Designing a minibinder against Coenzyme PQQ synthesis D

Target, Coenzyme PQQ synthesis D from Thermodesulfobacteriota: MQQPQSKADALCAVPVPMPGIRATVSDQGLVRISHPATLKPWLARLLPASVALPLRTLELDAMGTFVWNNIDGTATVDDLAHQVAEHYSCLPAEAQQAVAMFIRQLGQRGILGLR

Starting binder: MSEKEREIEEAIRVGEENARELEEEPDWGWSKEERREAARNLRRLISLLRSGNPLAEEYKRKYMVHLKGFRIRD

Here is the predicted structure of the unmutated complex.
């Protein structure tokens, strides 16, 4: 996952789903994401490149689902945070921090890249 | 226990975990002091919720994204 060098760089980044990511919606309206498992670097060196990694599934909560549904390949982290602050009537600065942390966590799982 | 009371107990439990994460996890470009401040505000909200203090509603509106938001269930 790329690491922005400043808050401004983080807020200007554009999240995009990584190739091969599938999303479905649960019966409660929450997004479920299937993604390949991530290996520790030392373990990855021990396996042939042809080994298929198992899929893992995670489920987002309502706020995560809202943000995921607004990721369109053009919205910046700041755009997504603004949408959160408007929808939930919370402080913009807190939304910026929370959305950035959420995007970083998804990036660590190989679900999102930054453009 | 009423559904409202259950919701408050869950929010407190999740909120305590999130406050720890704010302090311990790196954030993109947010300083250690900024993360500690967010954690302090979240813990203040948790304290207000525990005591039934009506100020909790004002703090909840401001800081709810840290209280219950962006949970990922594996």
């Amino acid at each position: 996952m790329q690491q922005p060098q400043s808050k401004a760089d983080a807020l200007c980044a554009v999240p995009v789903p990584m190739p091969g990511i599938r999303a479905t919606v649960s019966d409660q309206g929450l997004v479920r994401i299937s993604h390949p498992a991530t290996l520790k670097p030392w373990l990855a060196r021990l396996l042939p490149a042809s080994v298929a990694l198992p899929l893992r599934t995670l489920e987002l909560d309502a706020m995560g689902t809202f943000v995921w549904n607004n990721i369109d390949g053009t919205a910046t982290v700041d755009d997504l945070a603004h949408q959160v602050a408007e929808h939930y009537s919370c402080l913009p600065a807190e939304a910026q921090q929370a959305v950035a942390m959420f995007i970083r966590q998804l990036g660590q799982r190989g679900i999102l890249g930054l453009r | 226990m009423s559904e409202k009371e259950r919701e408050i107990e869950e929010a407190i439990r999740v909120g305590e975990e999130n406050a720890r994460e704010l302090e311990e996890e790196p954030d993109w470009g947010w300083s250690k002091e900024e993360r500690r401040e967010a954690a302090r505000n979240l813990r203040r909200l948790i304290s207000l919720l525990r005591s039934g203090n009506p100020l909790a509603e004002e703090y909840k509106r401001k800081y709810m994204v840290h209280l219950k938001g962006f949970r990922i269930r594996d």

All structures and binding effects described here were computed, not measured.

1. With W30→F/M64→L/F70→A in place, the binder was predicted to fall far short of the starting design. Binder F70 had sat among target M63, V67, V99 and F102, while binder W30 lay against target K7, L11 and A100, and binder M64 against target M63 and Y88. The variant could not be placed reliably. Removing a ring from such hydrophobic surroundings was plausibly costly, though the replacements were not tested separately.

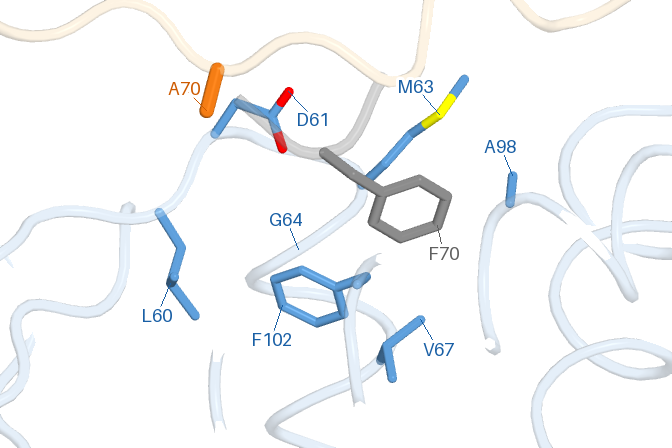
F70→A overlaid on the earlier pose near target M63, V67 and F102, with the old side chain gray, the new one orange and target residues blue. Here and below, any dashes link polar atoms that lie close in one sampled model; the text counts only contacts that most of the models share.

2. Versus the starting design, W30→Y/I72→Q/R73→S was computed to be a much weaker binder. In the binder's strand, I72 had rested on target L58, F102 and R109, and binder R73 had held target E59 through a backbone hydrogen bond and a salt bridge. No trustworthy complex emerged, but glutamine may have been too polar for that patch, and serine had no charge to offer.

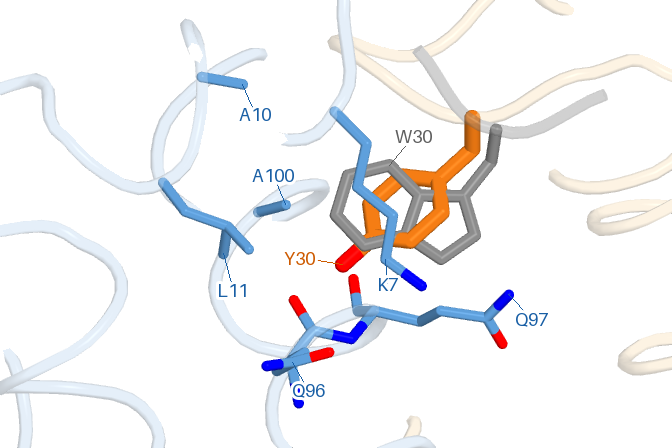
W30→Y beside target K7, L11, Q96, Q97 and A100.

3. The prediction for D27→N/E34→A was reduced affinity relative to the starting design. Binder D27, in a loop, had only grazed target Q97 and M101, whereas E34, in the binder's second helix, had formed a salt bridge with target K7. Losing that charge pair was a reasonable explanation, although the variant's binding geometry remained uncertain.

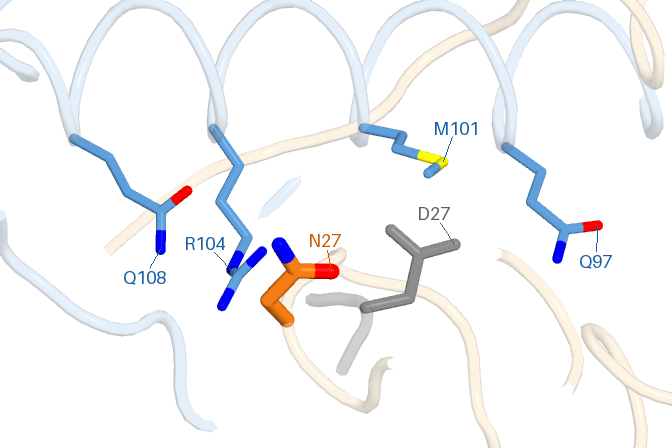
D27→N overlaid on the earlier pose, near target Q97, M101 and R104.

4. Carrying G29→A/I72→T/R73→F, the binder was expected to underperform the starting design. Binder G29 had made only slight contact with target S6 and K7. With no dependable pose to inspect, suspicion fell on the strand: threonine offered less hydrophobic surface to target L58 and F102, and phenylalanine could not pair with the charge of target E59.

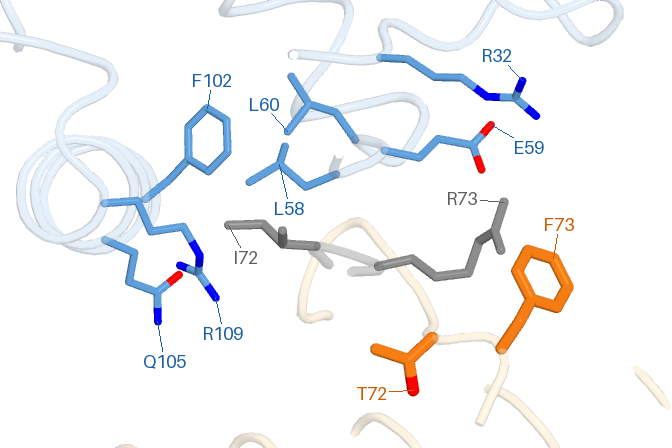
I72→T/R73→F overlaid on the earlier pose, with target L58, E59, F102 and R109.

5. Compared with the starting design, K62→L/F70→K was modelled as far weaker. K62, in the binder's third helix, had leaned on target L91 and shared a backbone hydrogen bond with it. The new contacts could not be established. Burying a charge is expensive, so lysine probably suited the hydrophobic pocket around binder F70 poorly.

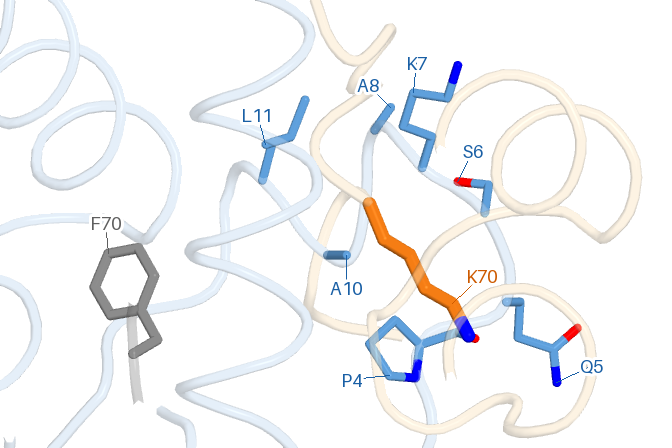
F70→K overlaid on the earlier pose, with target P4, K7, A10 and L11.

6. E21→K/H66→Y was predicted to be strongly affinity-enhancing, and this variant became the best design so far. In the binder's first helix, E21 had scarcely reached target M101 and Q105, whereas lysine packed against both, perhaps helped by its longer aliphatic chain. Binder H66 had contacted target E94, Q97 and A98, hydrogen-bonding to the first; tyrosine kept only the packing on A98. Binder L22 also settled against target Q97. These mixed changes did not fully explain so large a gain, and both replacements were carried forward.

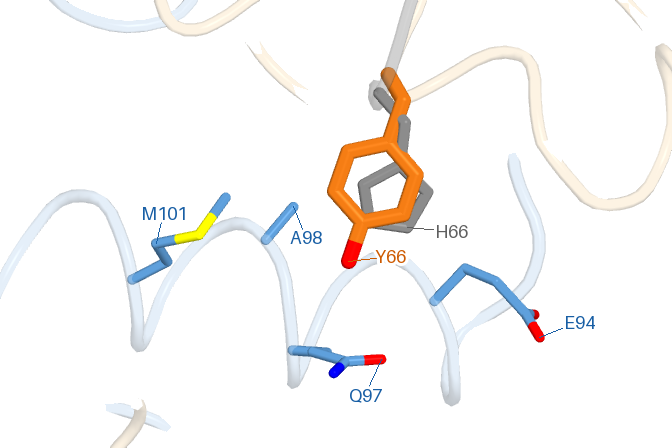
H66→Y beside target E94, Q97, A98 and M101.

7. With A38→P/R71→H in place, the binder was predicted to underperform the best design so far. Binder position 38 brushed target Q97 before and after. Binder H71 preserved the backbone hydrogen bonds to target D61 but lost arginine's packing against it. That loss may have mattered, as may the proline in the binder's second helix, since proline cannot donate a helical hydrogen bond.

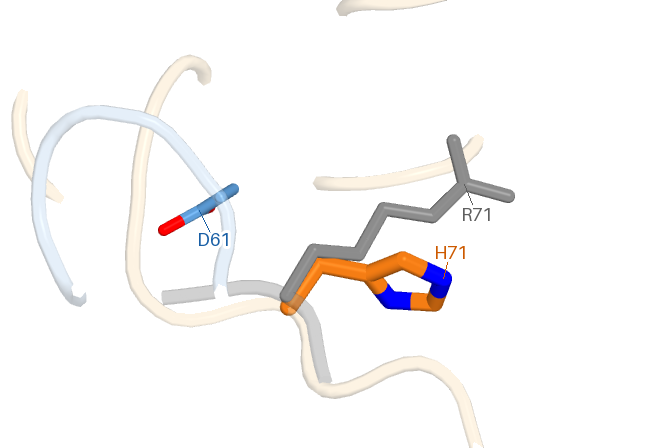
R71→H beside target D61.

8. Versus the best design so far, E25→A/G29→R/M64→F was computed to bind much more weakly. Binder E25 had formed a salt bridge with target R104 and a hydrogen bond with target Q105, neither available to alanine's side chain. Binder G29 had skirted target P4, S6 and K7, and binder M64 had met target S89 and C90. Bulkier residues might have crowded these spots, but no reliable structure confirmed it.

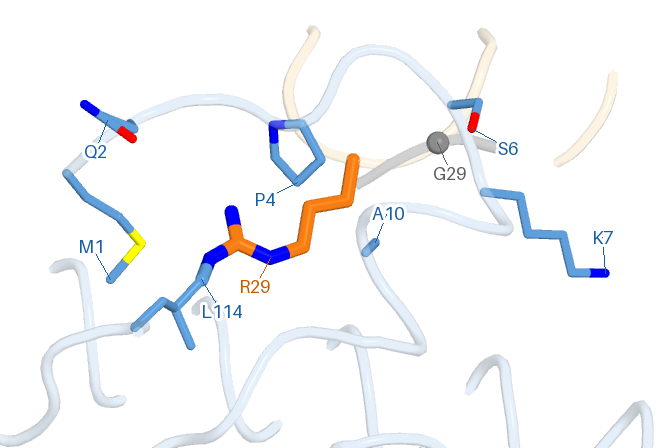
G29→R near target P4, S6, K7 and A10.

9. For N18→F/K21→Q/P26→Q, the prediction was a large drop in affinity from the best design so far. Binder N18 had lightly touched target M101, binder K21 had lain along target M101 and Q105, and binder P26 had rested on target R104. The variant's placement was unresolved; disturbed packing along this target helix, or a looser binder loop, could have been responsible.

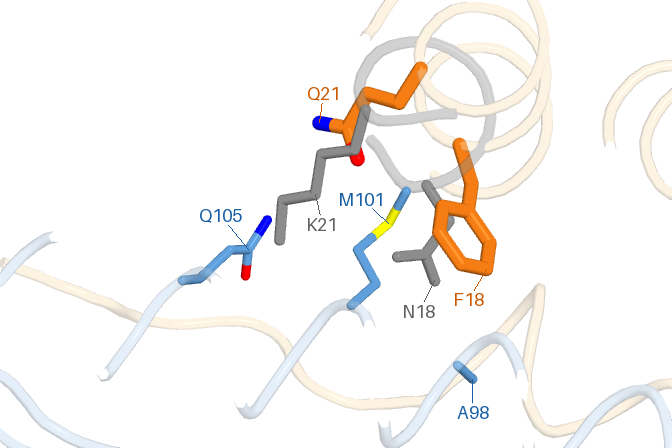
N18→F/K21→Q beside target A98, M101 and Q105.

10. With E25→P/D74→N, the modelled binder trailed the best design so far by a wide margin. Binder P25 made no lasting contact, giving up glutamate's links to target R104 and Q105. At the binder's C-terminus, N74 lost the salt bridge to target R109 and merely skimmed target T57 and L58. Two charge pairs disappeared together, suggesting that acidic partners for the target's arginines were useful.

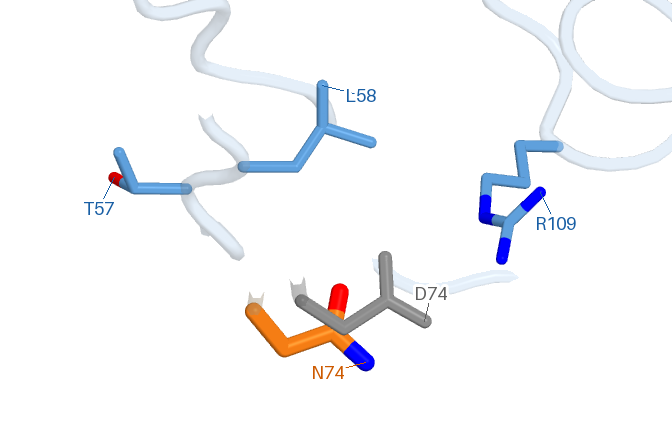
D74→N near target T57, L58 and R109.

11. Against the best design so far, E25→T/Y63→V/D74→F was expected to be much the weaker binder. The same two acids were removed, along with the ring of binder Y63 that had packed against target E94. Although no convincing pose was found, the result again fitted a role for pairing with target R104 and R109.

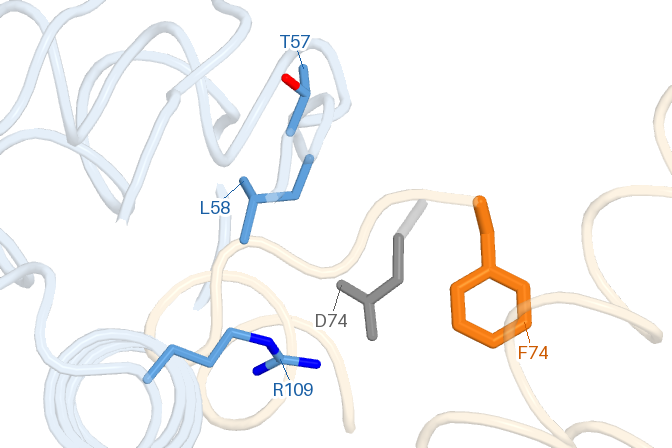
D74→F overlaid on the earlier pose, near target T57, L58 and R109.

12. V65→K/R73→Y was predicted to be sharply affinity-reducing relative to the best design so far. Binder V65 had nestled among target M63, C90, E94 and A98, while binder R73 had bonded to the backbone of target E59. A long, charged lysine probably fitted valine's compact niche badly, though the new arrangement was uncertain and tyrosine could have contributed.

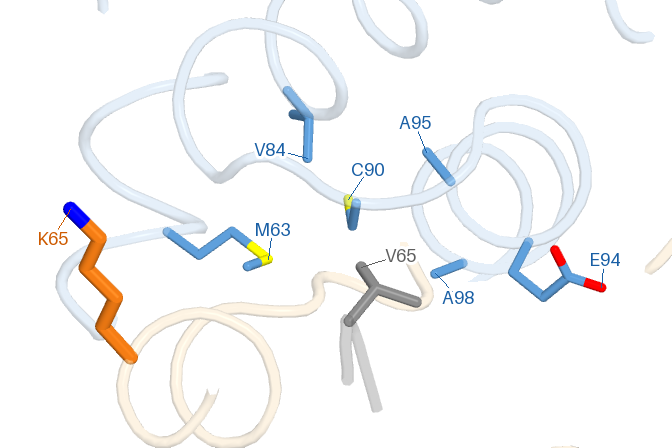
V65→K overlaid on the earlier pose, among target M63, C90, E94 and A98.

13. With W30→Q/K62→H/F70→Y in place, computed binding fell far below that of the best design so far. Glutamine removed the broad ring lying against target K7, L11 and A100. Histidine, usually uncharged, was unlikely to sustain binder K62's salt bridge to target E94, and tyrosine added a hydroxyl to a ring surrounded by target V67, V99 and F102. Without a credible pose, none could be singled out.

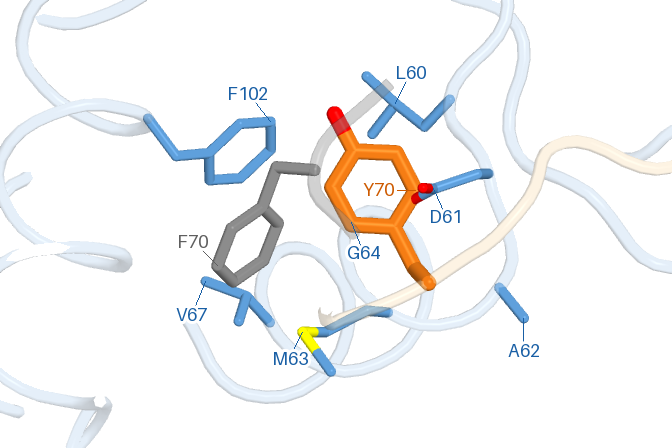
F70→Y overlaid on the earlier pose, among target M63, G64, V67 and F102.

14. Versus the best design so far, K68→F/I72→L was predicted to be a far poorer binder. Binder K68, in the loop before the strand, had packed against target M63, and binder I72 against target L58, F102 and R109. The variant's contacts were indeterminate. Both new residues were hydrophobic, so shape may have been the difficulty: a rigid ring in the loop, or altered branching in the strand.

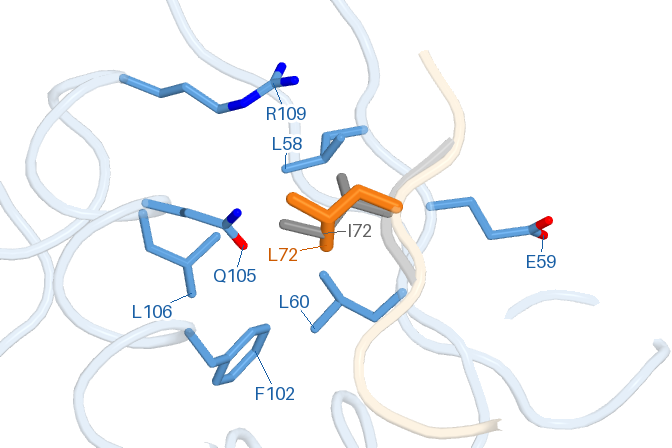
I72→L beside target L58, F102 and R109.

15. The computed effect of P26→M/I72→V/D74→G was a large loss of affinity against the best design so far. Binder position 26 moved from target R104 to target A100 and M101. Binder V72 kept only glancing contacts, and binder G74 lost the salt bridge to target R109. Binder D27 took over from E25 in pairing with target R104. The new loop contacts apparently could not offset the losses, including a loosened end of the strand.

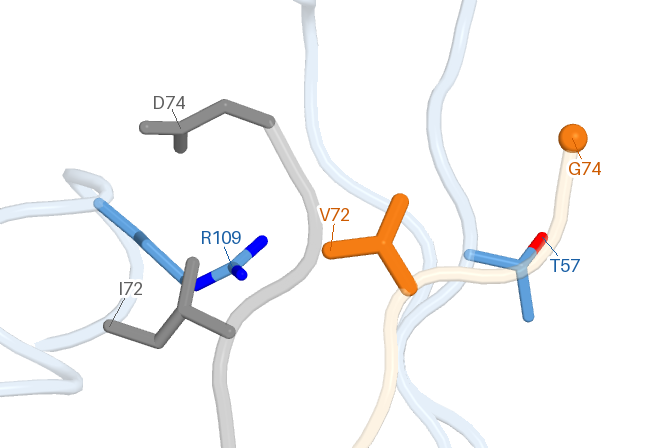
I72→V/D74→G near target T57 and R109, with the old binder overlaid on the new pose.

16. With K68→M/G69→H/R71→K in place, the binder was predicted to outbind the best design so far, and all three replacements were kept. Where binder K68 had met only target M63, methionine also reached target G64, V67 and F102, the pocket previously occupied by binder F70. Binder H69 hydrogen-bonded to and packed against target D61, which glycine had hardly touched, and binder position 71 switched its backbone pairing from target D61 to E59. The strand had in effect slid by two residues, placing binder F70 against target L58, L60, F102 and L106. Binder Y66 also gained hydrogen bonds to target E94 and Q97. Filling both hydrophobic sites this way may explain the improvement, though no replacement was tested alone.

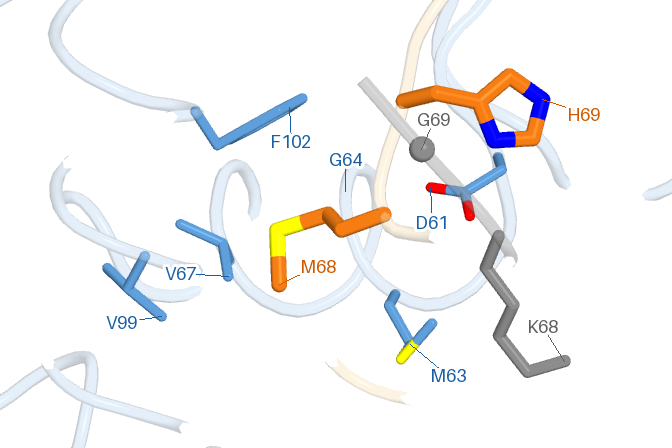
K68→M/G69→H among target D61, M63, V67 and F102, with the old binder overlaid on the new pose.

17. Versus the best design so far, P26→Y/W28→E/D74→H was modelled as an about equally good binder, and it was not adopted. Binder position 26 stayed at the fringe of target R104. Binder W28 had covered target P4, A10, I103, R104 and L114, whereas glutamate met only target Q5, and binder H74 lost a hydrogen bond to the backbone of target T57. The contacts did not explain why these losses were tolerated.

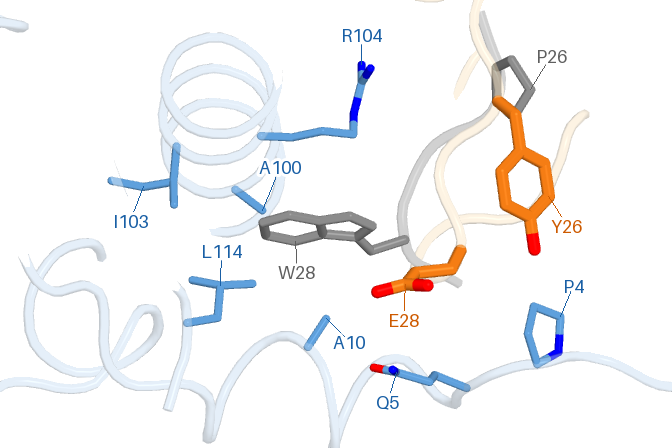
P26→Y/W28→E near target P4, Q5, A10, I103, R104 and L114.

The best design overall was variant 16, carrying E21→K/H66→Y/K68→M/G69→H/R71→K, and it was predicted to bind far better than the starting design.

Final binder: MSEKEREIEEAIRVGEENARKLEEEPDWGWSKEERREAARNLRRLISLLRSGNPLAEEYKRKYMVYLMHFKIRD

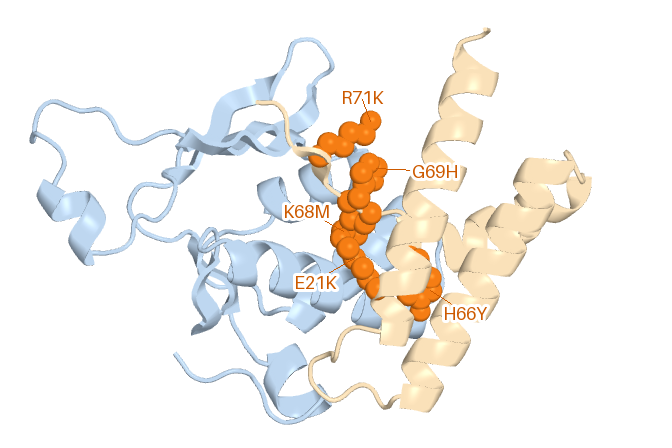
The final complex, with the target pale blue, the binder pale orange and the side chains that differ from the start as orange spheres.

For this target, the predictions favored a binder whose backbone at positions 69, 71 and 73 paired with target D61, E59 and T57, with hydrophobic side chains alongside. Binder M68 occupied the pocket at target M63, V67 and F102, binder F70 and I72 covered the patch around target L58, and compact binder V65 sat by target C90 and A98. Binder K21 and Y66 were favored as a pair, and M68, H69 and K71 as a group. The preferred design also kept an aromatic at binder W30 and complementary charges: binder E25 and D27 for target R104, binder E34 for target K7, and binder R73 for target E59.

The predictions disfavored variants that put lysine at binder positions 65 or 70, replaced binder W30, F70 or I72 even conservatively, removed the acids at binder E25 or E34, or put proline in the second helix. Binder positions 26, 28 and 74 tolerated one joint change in the final design, although earlier variants altering 26 or 74 had fared badly. Because every variant combined replacements, these preferences for individual positions remained inferences.